Designing a minibinder against a Bacteroidota MobB domain protein

The target was a molybdopterin-guanine dinucleotide biosynthesis protein B (MobB) domain-containing protein from Bacteroidota.

Target sequence: MLEFEKIERPLPANFVMSNLLLLAGAGQNVGKTSFGVACIQYLKRLNYKVYALKITPHFHSENPAHLIVQEKDFQISLEKDINGSKDSSRLLRAGADEVFFVQTKSDQALAKAFNLVSTLADNQVLWVCESGGLREIVEPGLFLYFKMKDQFPIKASAQRLIPLANRIVAFDGINFDFSPEEIQIQNHRFCLK

Starting minibinder: MVTIDFEYEGKTYSAEVSPDIVDADAEYEVLNAVGMKDGSILLLLEPVDGDDDTDSVVVKIKL

The predicted pose of the binder on its target:
């Protein structure tokens, strides 16, 4: 597992993406998608162009209806169903200009998929993405880590990601202790007010 | 230039794709055509005679 092999095509070994708002969290039901929806609504009220990216680390689904990339170790599709119950449909309904759905089998596949997806956007796009795995690959403009109020995450991934967070956001099942309006954009860069 | 014919929303289109993006000596099948909100179309192309290691290609076309 150490020093994994070279990738046939070079990937950025590490890069900064200041126009990326990245959301991760400890376990299920910490409200990440609901917060992502609120962020998209906020950014659209400010008249920004917003793409959303929904990533799963498991490659295990039927072919999506709007597939745009099919590789051995990842797939990318566009979400078009604004009426669906899926998280990707919720992000689209929030006003995202595009929602990309990415299925990956590995961290290397995630890096390749993200690099490719990012080339499909012009330089005016702001990205909202829900992924802990992506934080291992890219440094976003703003990284928010979500947890349930009164719980301390014990997973190994949480221990790696929490120190990298610009803000830890607590969810009590109804409310967050942080509002999307505390986020600002300066020169196409996400930052805290 | 490589000419790619595709259907989108019931109409047939032709796009010319640079040989820098696709293999000029290969034939491609259009597996999907997906529209973006800005009016561009994303084409998922698969080489007709590709082996297991031949990757598909996504191309962004502006009509």

However believable they look, all the structures and binding effects below were computed, and none was measured.

Round 1. L44Y and S56A together made the binder a far worse predicted partner for the target than the starting design, which served as the first reference. Binder Leu44, in strand 4, had rested against target Leu67, Ile68 and Val69, while the loop residue Ser56 only grazed target Gln70 and Glu71. The double mutant could not be placed reliably on the target. A tyrosine ring may have been too bulky for the space at 44, but with both mutations present, neither could be blamed alone.

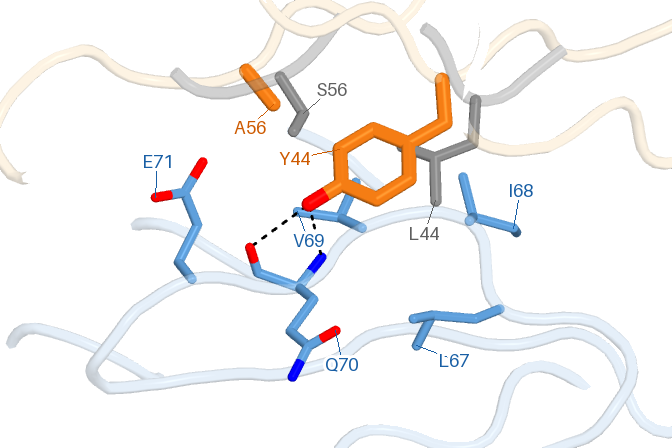
L44Y and S56A beside target Leu67, Ile68, Val69, Gln70 and Glu71, with old side chains in gray, new ones in orange and target residues in blue. In every panel, a dashed line is a polar contact in that particular model; a bond that most other predictions lack is treated as absent in the text.

Round 2. The pair D52E and D55P was classed as affinity-enhancing in the prediction and became the reference. Both positions lay in a binder loop. Asp52 had made no lasting contact, and Glu52 only brushed target Lys72. Asp55 had sat against target Glu71, putting negative charges side by side, whereas Pro55 was neutral and hardly reached that residue. Relief of this repulsion was a plausible explanation, and proline may also have stiffened the loop, though the mutations were not tested separately.

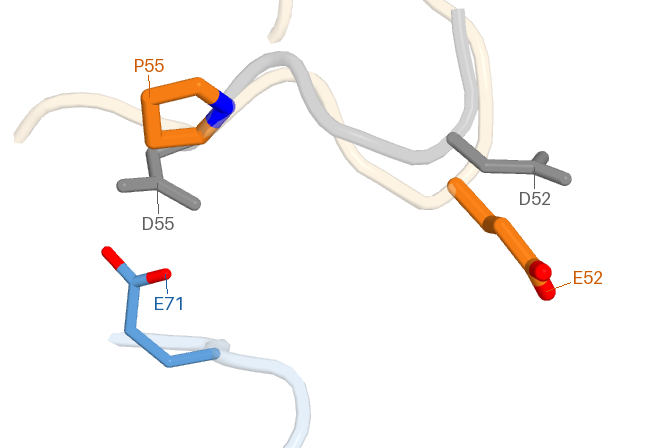
D55P and D52E, shown with target Glu71.

Round 3. With G35P, predicted binding was diminished. Binder Gly35, in strand 3, made a backbone hydrogen bond to target Lys80, and Pro35 kept it. Elsewhere, binder Val58 gained contact with target Ile68, but Ser56 lost the hydrogen bond it made to the backbone of target Gln70 in the reference. Proline restricts the backbone and often fits poorly in strands, yet the local contacts showed no damage, so the cost may have come from a small adjustment further along the interface.

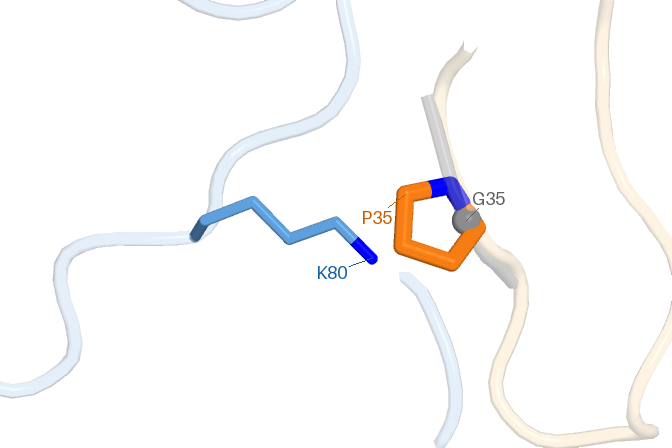
G35P next to target Lys80.

Round 4. L42Q against the reference gave a large predicted advantage to the reference. Binder Leu42, in strand 4, had nestled against target Ile68 and Leu120, and with glutamine there the model found no trustworthy arrangement of the complex. An amide needs hydrogen-bond partners to make up for the water it sheds on burial. These aliphatic side chains offered none, which suggested that position 42 needed to stay hydrophobic.

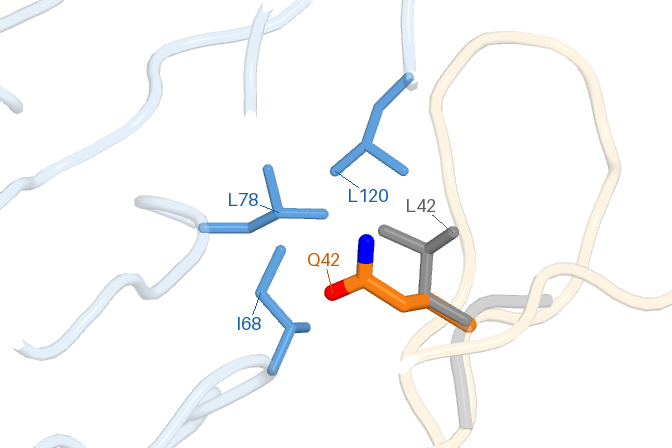
L42Q laid onto the earlier design's pose, with target Ile68, Leu78 and Leu120.

Round 5. The combination of M36L and L42Q underperformed the reference by a wide predicted margin. Binder Met36, in strand 3, had lain against target Tyr51 and Glu98, and Leu42 against Ile68 and Leu120. Again no dependable complex emerged. Since L42Q had done this by itself, the round said little about leucine at 36, except that it did not compensate.

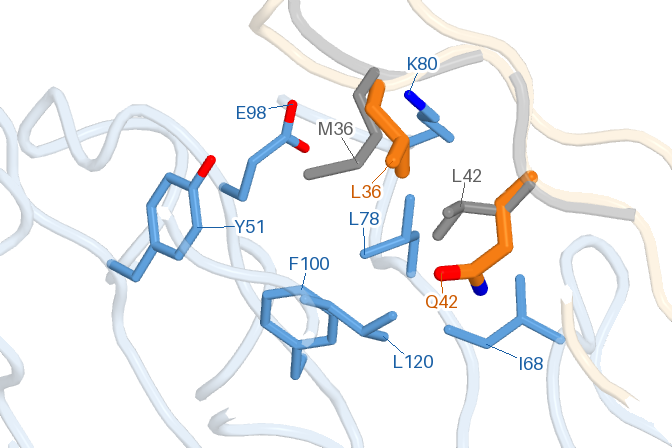
M36L and L42Q superposed on the earlier pose, among target Tyr51, Ile68, Leu78, Lys80, Glu98, Phe100 and Leu120.

Round 6. Relative to the reference, M36Y was expected to bind far worse. The contacts of binder Met36 with target Tyr51 and Glu98 gave way to an uncertain docking, so no new contacts could be read. Methionine is slender and flexible, able to bend around its neighbours. A broad, rigid tyrosine ring probably could not follow the same path.

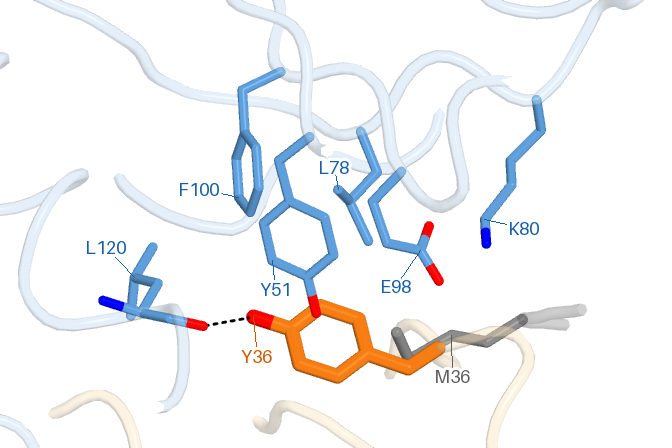
M36Y among target Tyr51, Leu78, Lys80, Glu98, Phe100 and Leu120.

Round 7. D53N made the binder neither appreciably better nor worse in predicted binding, and it was not kept. In the binder loop, Asp53 had touched target Met1 and formed a salt bridge with Lys72. Neutral Asn53 only skimmed Lys72. The binder also shifted, bringing its Ile21 against target Phe4 and Glu5. Either these new contacts offset the loss, or the salt bridge had been worth little, as is common for charge pairs exposed to water.

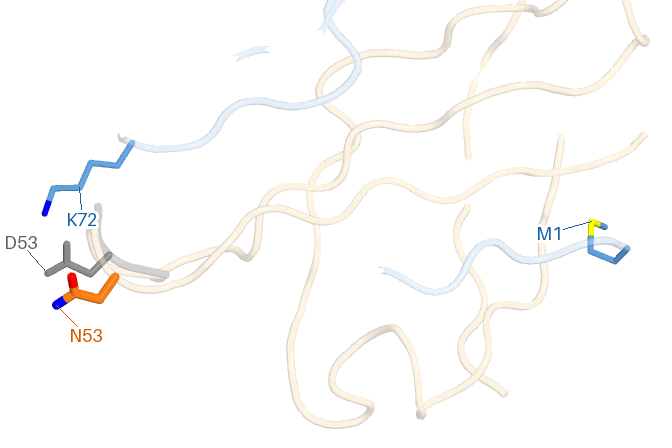
D53N with target Met1 and Lys72.

Round 8. E52I with S56A was computed to be strongly affinity-reducing. Binder Glu52 had made glancing contact with target Lys72, and Ile52 found no regular partner. Ser56 had hydrogen-bonded to the backbone of target Gln70, while Ala56, lacking a hydroxyl, merely brushed Glu71. The binder moved on the target, losing the contact of its Leu44 with Val69 and the salt bridge from its Asp53 to Lys72. Removing polar groups from both loop positions may have unsettled this edge of the interface, though this round could not divide the cost between them.

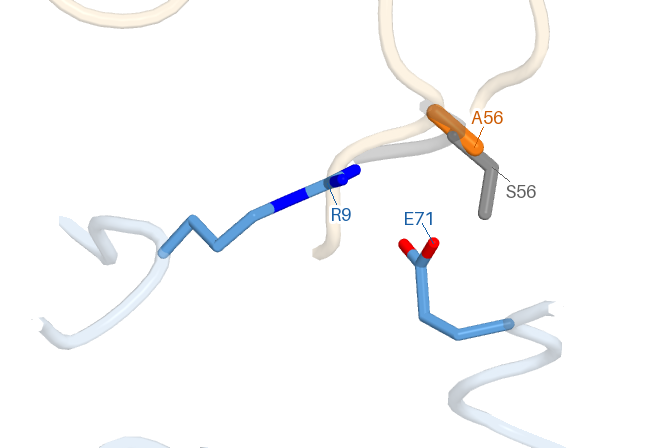
S56A with target Arg9 and Glu71, the old binder being laid onto the new pose.

Round 9. Under L44N, modelled binding was weakened. Binder Asn44 exchanged leucine's nonpolar contacts with target Leu67, Ile68 and Val69 for a hydrogen bond to the Ile68 backbone. Binder Lys37 gained contact with target Glu98, but the Asp53 salt bridge to Lys72, the Ser56 hydrogen bond to Gln70 and the Val58 contact with Val69 all disappeared. The new bond apparently did not repay the cost of setting a polar amide against a greasy stretch of the target.

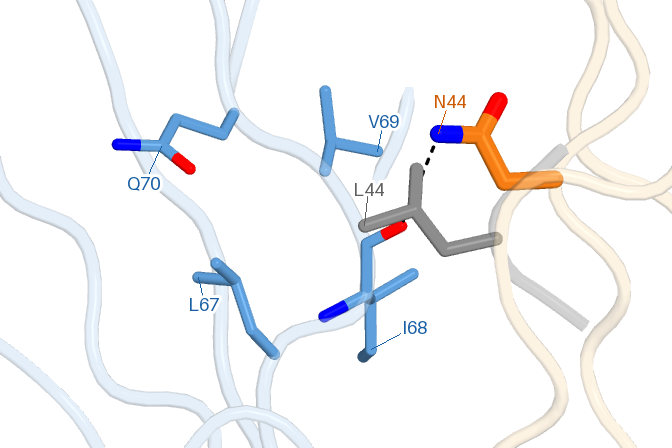
L44N beside target Leu67, Ile68, Val69 and Gln70.

Round 10. S56A alone against the reference left the predicted advantage with the reference. The binder's hydrogen bond from Ser56 to the target Gln70 backbone was replaced by a faint contact between Ala56 and Glu71, and binder Leu44 came away from target Val69. This isolated a cost for the mutation and suggested that the hydroxyl helped hold the loop in place. The drop was smaller than in rounds 1 and 8, implying that L44Y and E52I had each added harm, at least alongside alanine.

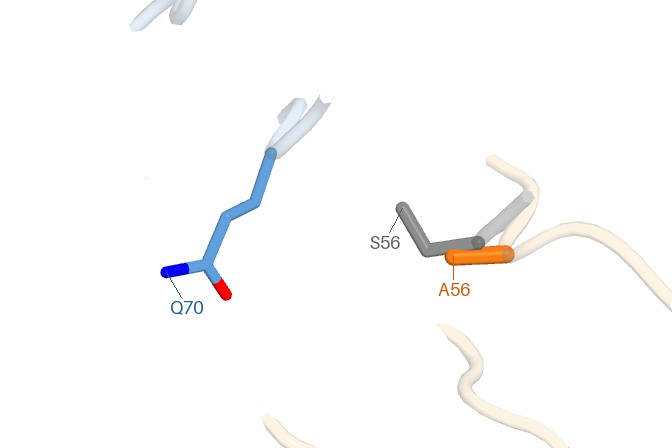
S56A next to target Gln70.

Round 11. L42N fell far short of the reference in the prediction. Where binder Leu42 had met target Ile68 and Leu120, asparagine left the model unable to settle on a binding mode. It is close to leucine in size and shape, so taken with the glutamine result, this pointed to polarity as the likely problem.

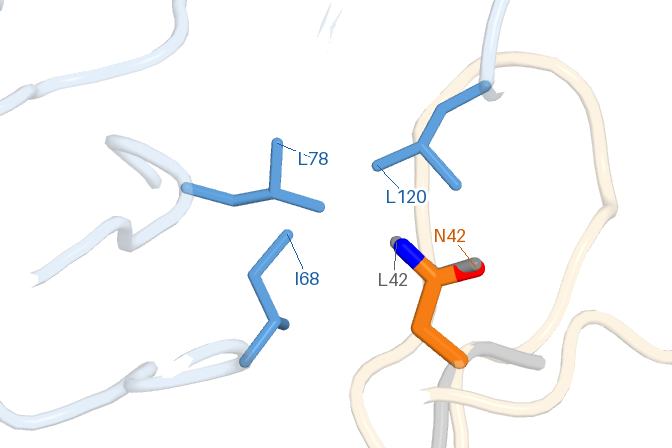
L42N placed on the earlier design's pose, with target Ile68, Leu78 and Leu120.

Round 12. Compared with the reference, L44G was predicted to bind better, and it was carried forward. Binder Gly44 scarcely touched target Ile68, but binder Leu31, in neighbouring strand 3, now lay against Leu67, Ile68 and Val69, the very residues Leu44 had covered. Removing the side chain seemed to make room for Leu31 to take over. The Asp53 salt bridge, the Ser56 bond to Gln70 and the Val58 contact with Val69 were lost, just as with asparagine, so those losses alone could not explain round 9. The likelier distinction was that glycine let the patch keep a hydrophobic cover, which asparagine, and presumably tyrosine, would have obstructed.

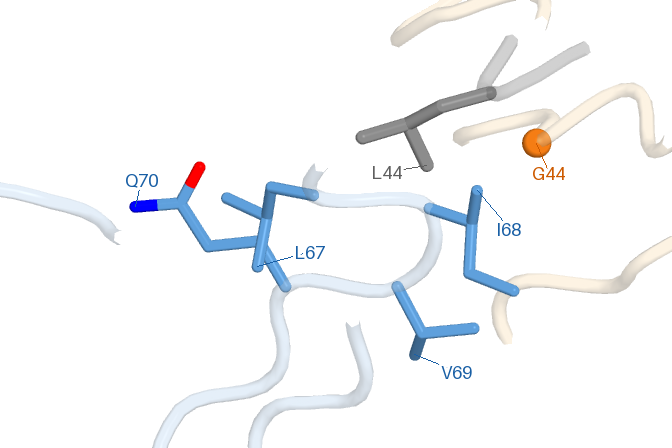
L44G beside target Leu67, Ile68, Val69 and Gln70.

Round 13. L42I made the binder a better predicted partner, and the variant became the reference. After round 12, binder Leu42 was in contact with target Ile68, Leu78, Phe100 and Leu120, and Ile42 met the same residues. Binder Asp38 gained a salt bridge with target Lys49, while also coming near the like-charged Asp122. Isoleucine preserved the hydrophobic character that the amides had lacked, and its beta-branched shape suits strands. A snugger fit or the new salt bridge could have supplied the gain, but the contacts did not settle which.

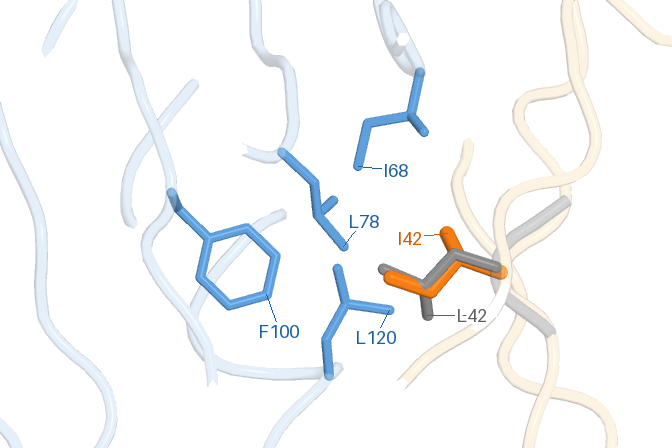
L42I among target Ile68, Leu78, Phe100 and Leu120.

Round 14. L45K was classed as severely affinity-reducing in the model. Binder Leu45, in strand 4, had only a marginal contact with target Ile68, yet the lysine variant had no convincing placement. The interface contacts did not explain so large an effect. Since side chains alternate faces along a strand, Leu45 may have supported the binder's own core, where a charge would be disruptive.

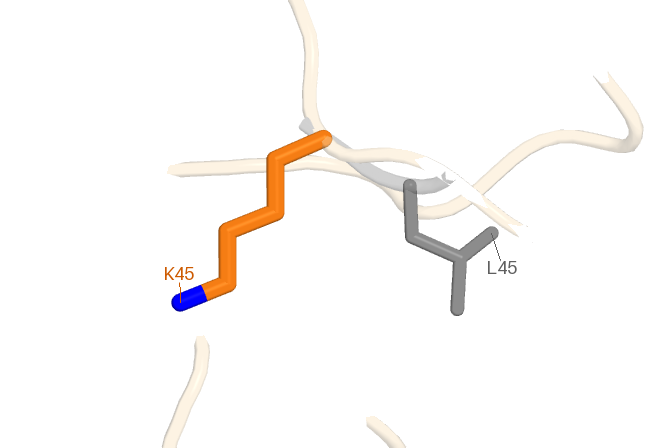
L45K laid onto the earlier pose, with no target residue near enough to be drawn.

Round 15. With N32D and S56D together, predicted binding was greatly diminished. Binder Asn32, in strand 3, had hydrogen-bonded to the target Leu67 backbone, whereas Asp32 touched and bonded to His66. Ser56 by now lay against target Glu71, bonding to it through both backbone and side chain. Asp56 kept the backbone bond, touched Val69 and Glu71, and bonded to the Gln70 backbone, but brought a negative charge next to Glu71. The binder shifted, pulling its Leu31 off Leu67 and Ile68 and its Val34 off Ile68. Charge repulsion and the loss of asparagine's hydrogen-bond donor were both plausible causes, and neither was isolated.

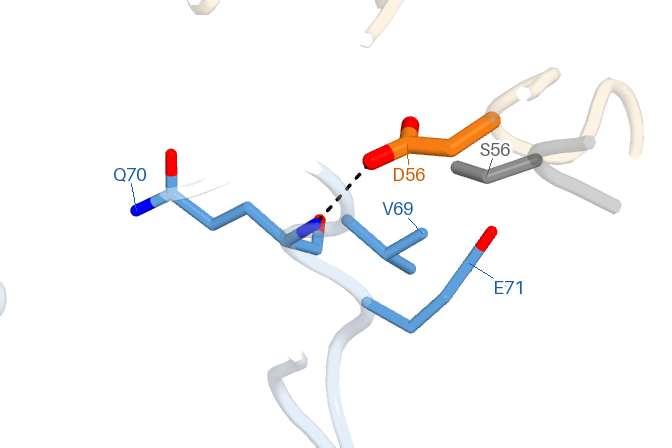
S56D with target Val69, Gln70 and Glu71.

Round 16. G35P with I61V against the reference was roughly a predicted tie, so the reference stayed. Binder Pro35 again preserved the backbone hydrogen bond to target Lys80, and neither Ile61 nor Val61, in strand 5, made persistent contact with the target. Proline's cost in round 3 was not evident here. Valine may have compensated, or the intervening mutations may have made proline easier to accommodate. The contacts could not distinguish these possibilities.

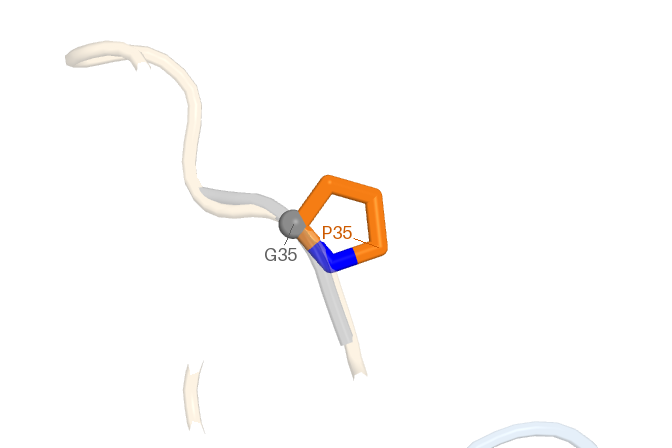
G35P, with no target residue close enough to appear.

Round 17. D38S trailed the reference badly in the computed comparison. The binder's loop residue Asp38 had formed a salt bridge with target Lys49 while lying near Asp122, and with serine the complex could no longer be modelled with confidence. Any relief of repulsion from Asp122 was evidently not enough. The carboxylate probably mattered for pairing with Lys49, for shaping the binder's own loop, or both.

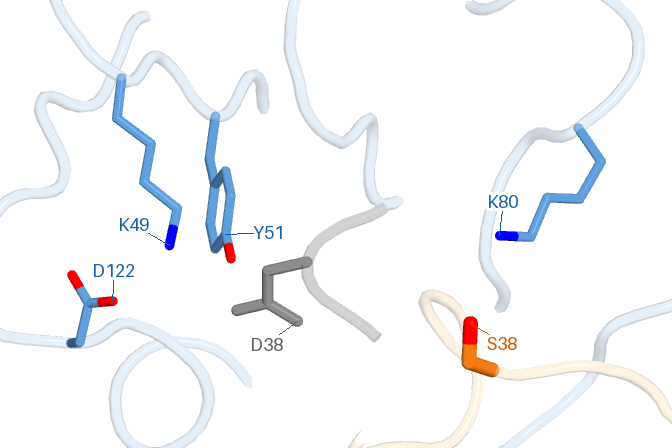
D38S overlaid on the earlier pose, with target Lys49, Tyr51, Lys80 and Asp122.

Round 18. Relative to the reference, S56R was predicted to bind worse. Binder Arg56 leaned against target Val69 and Glu71 but lost serine's hydrogen bonds to Glu71 and formed no salt bridge in return. Binder Val58 also left target Ile68, and Asp38 moved away from Asp122. Although opposite charges looked attractive on paper, this result and those with alanine and aspartate were consistent with a site suited to a small, neutral hydrogen-bonding group.

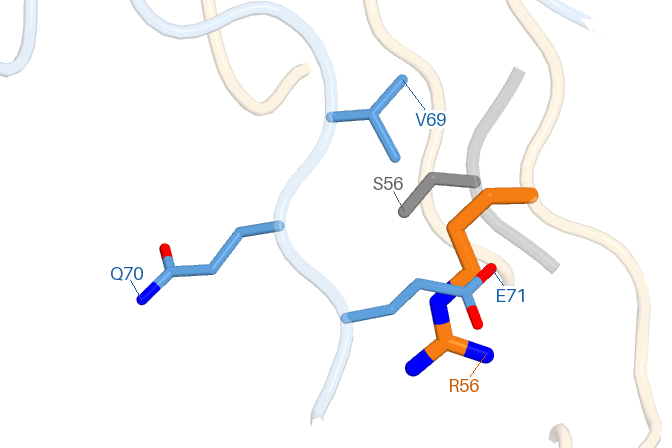
S56R with target Val69, Gln70 and Glu71.

The best design overall was the reference from round 13, carrying L42I, L44G, D52E and D55P. It was predicted to bind far better than the starting design, with a confidently modelled interface.

Final minibinder: MVTIDFEYEGKTYSAEVSPDIVDADAEYEVLNAVGMKDGSIILGLEPVDGDEDTPSVVVKIKL

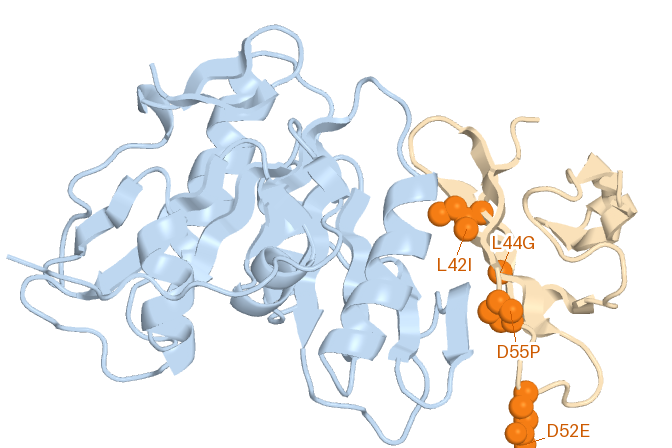
The whole final complex, with the target in pale blue, the binder in pale orange and the side chains that differed from the start as orange spheres.

Above all, the predictions favored hydrophobic cover for target Ile68 and its surroundings. Binder position 42 needed a nonpolar side chain facing Ile68, Leu78, Phe100 and Leu120, with isoleucine the best of those tried. Binder Leu31 covered target Leu67, Ile68 and Val69 once glycine at 44 left room. Binder Val34, against His66, Ile68 and Leu78, and Val58, against Ile68, Leu116 and Leu120, completed the patch, though neither was varied.

Around that patch, the models favored a flexible methionine at binder position 36 against target Tyr51 and Glu98, aspartate at 38 opposite Lys49, and serine at 56 bonding to Glu71. Hydrogen bonds involving backbone atoms also linked binder Asn32 to target Leu67, Gly35 to Lys80, Lys37 to Glu98 and Lys60 to Leu120. The predictions argued against amides at binder positions 42 and 44, tyrosine at 36, lysine at 45, and trading away Asp38 or Ser56. More tentatively, since the evidence came from paired mutations, they disfavored a bulky ring at 44 and acidic residues at 55 or 56 beside target Glu71.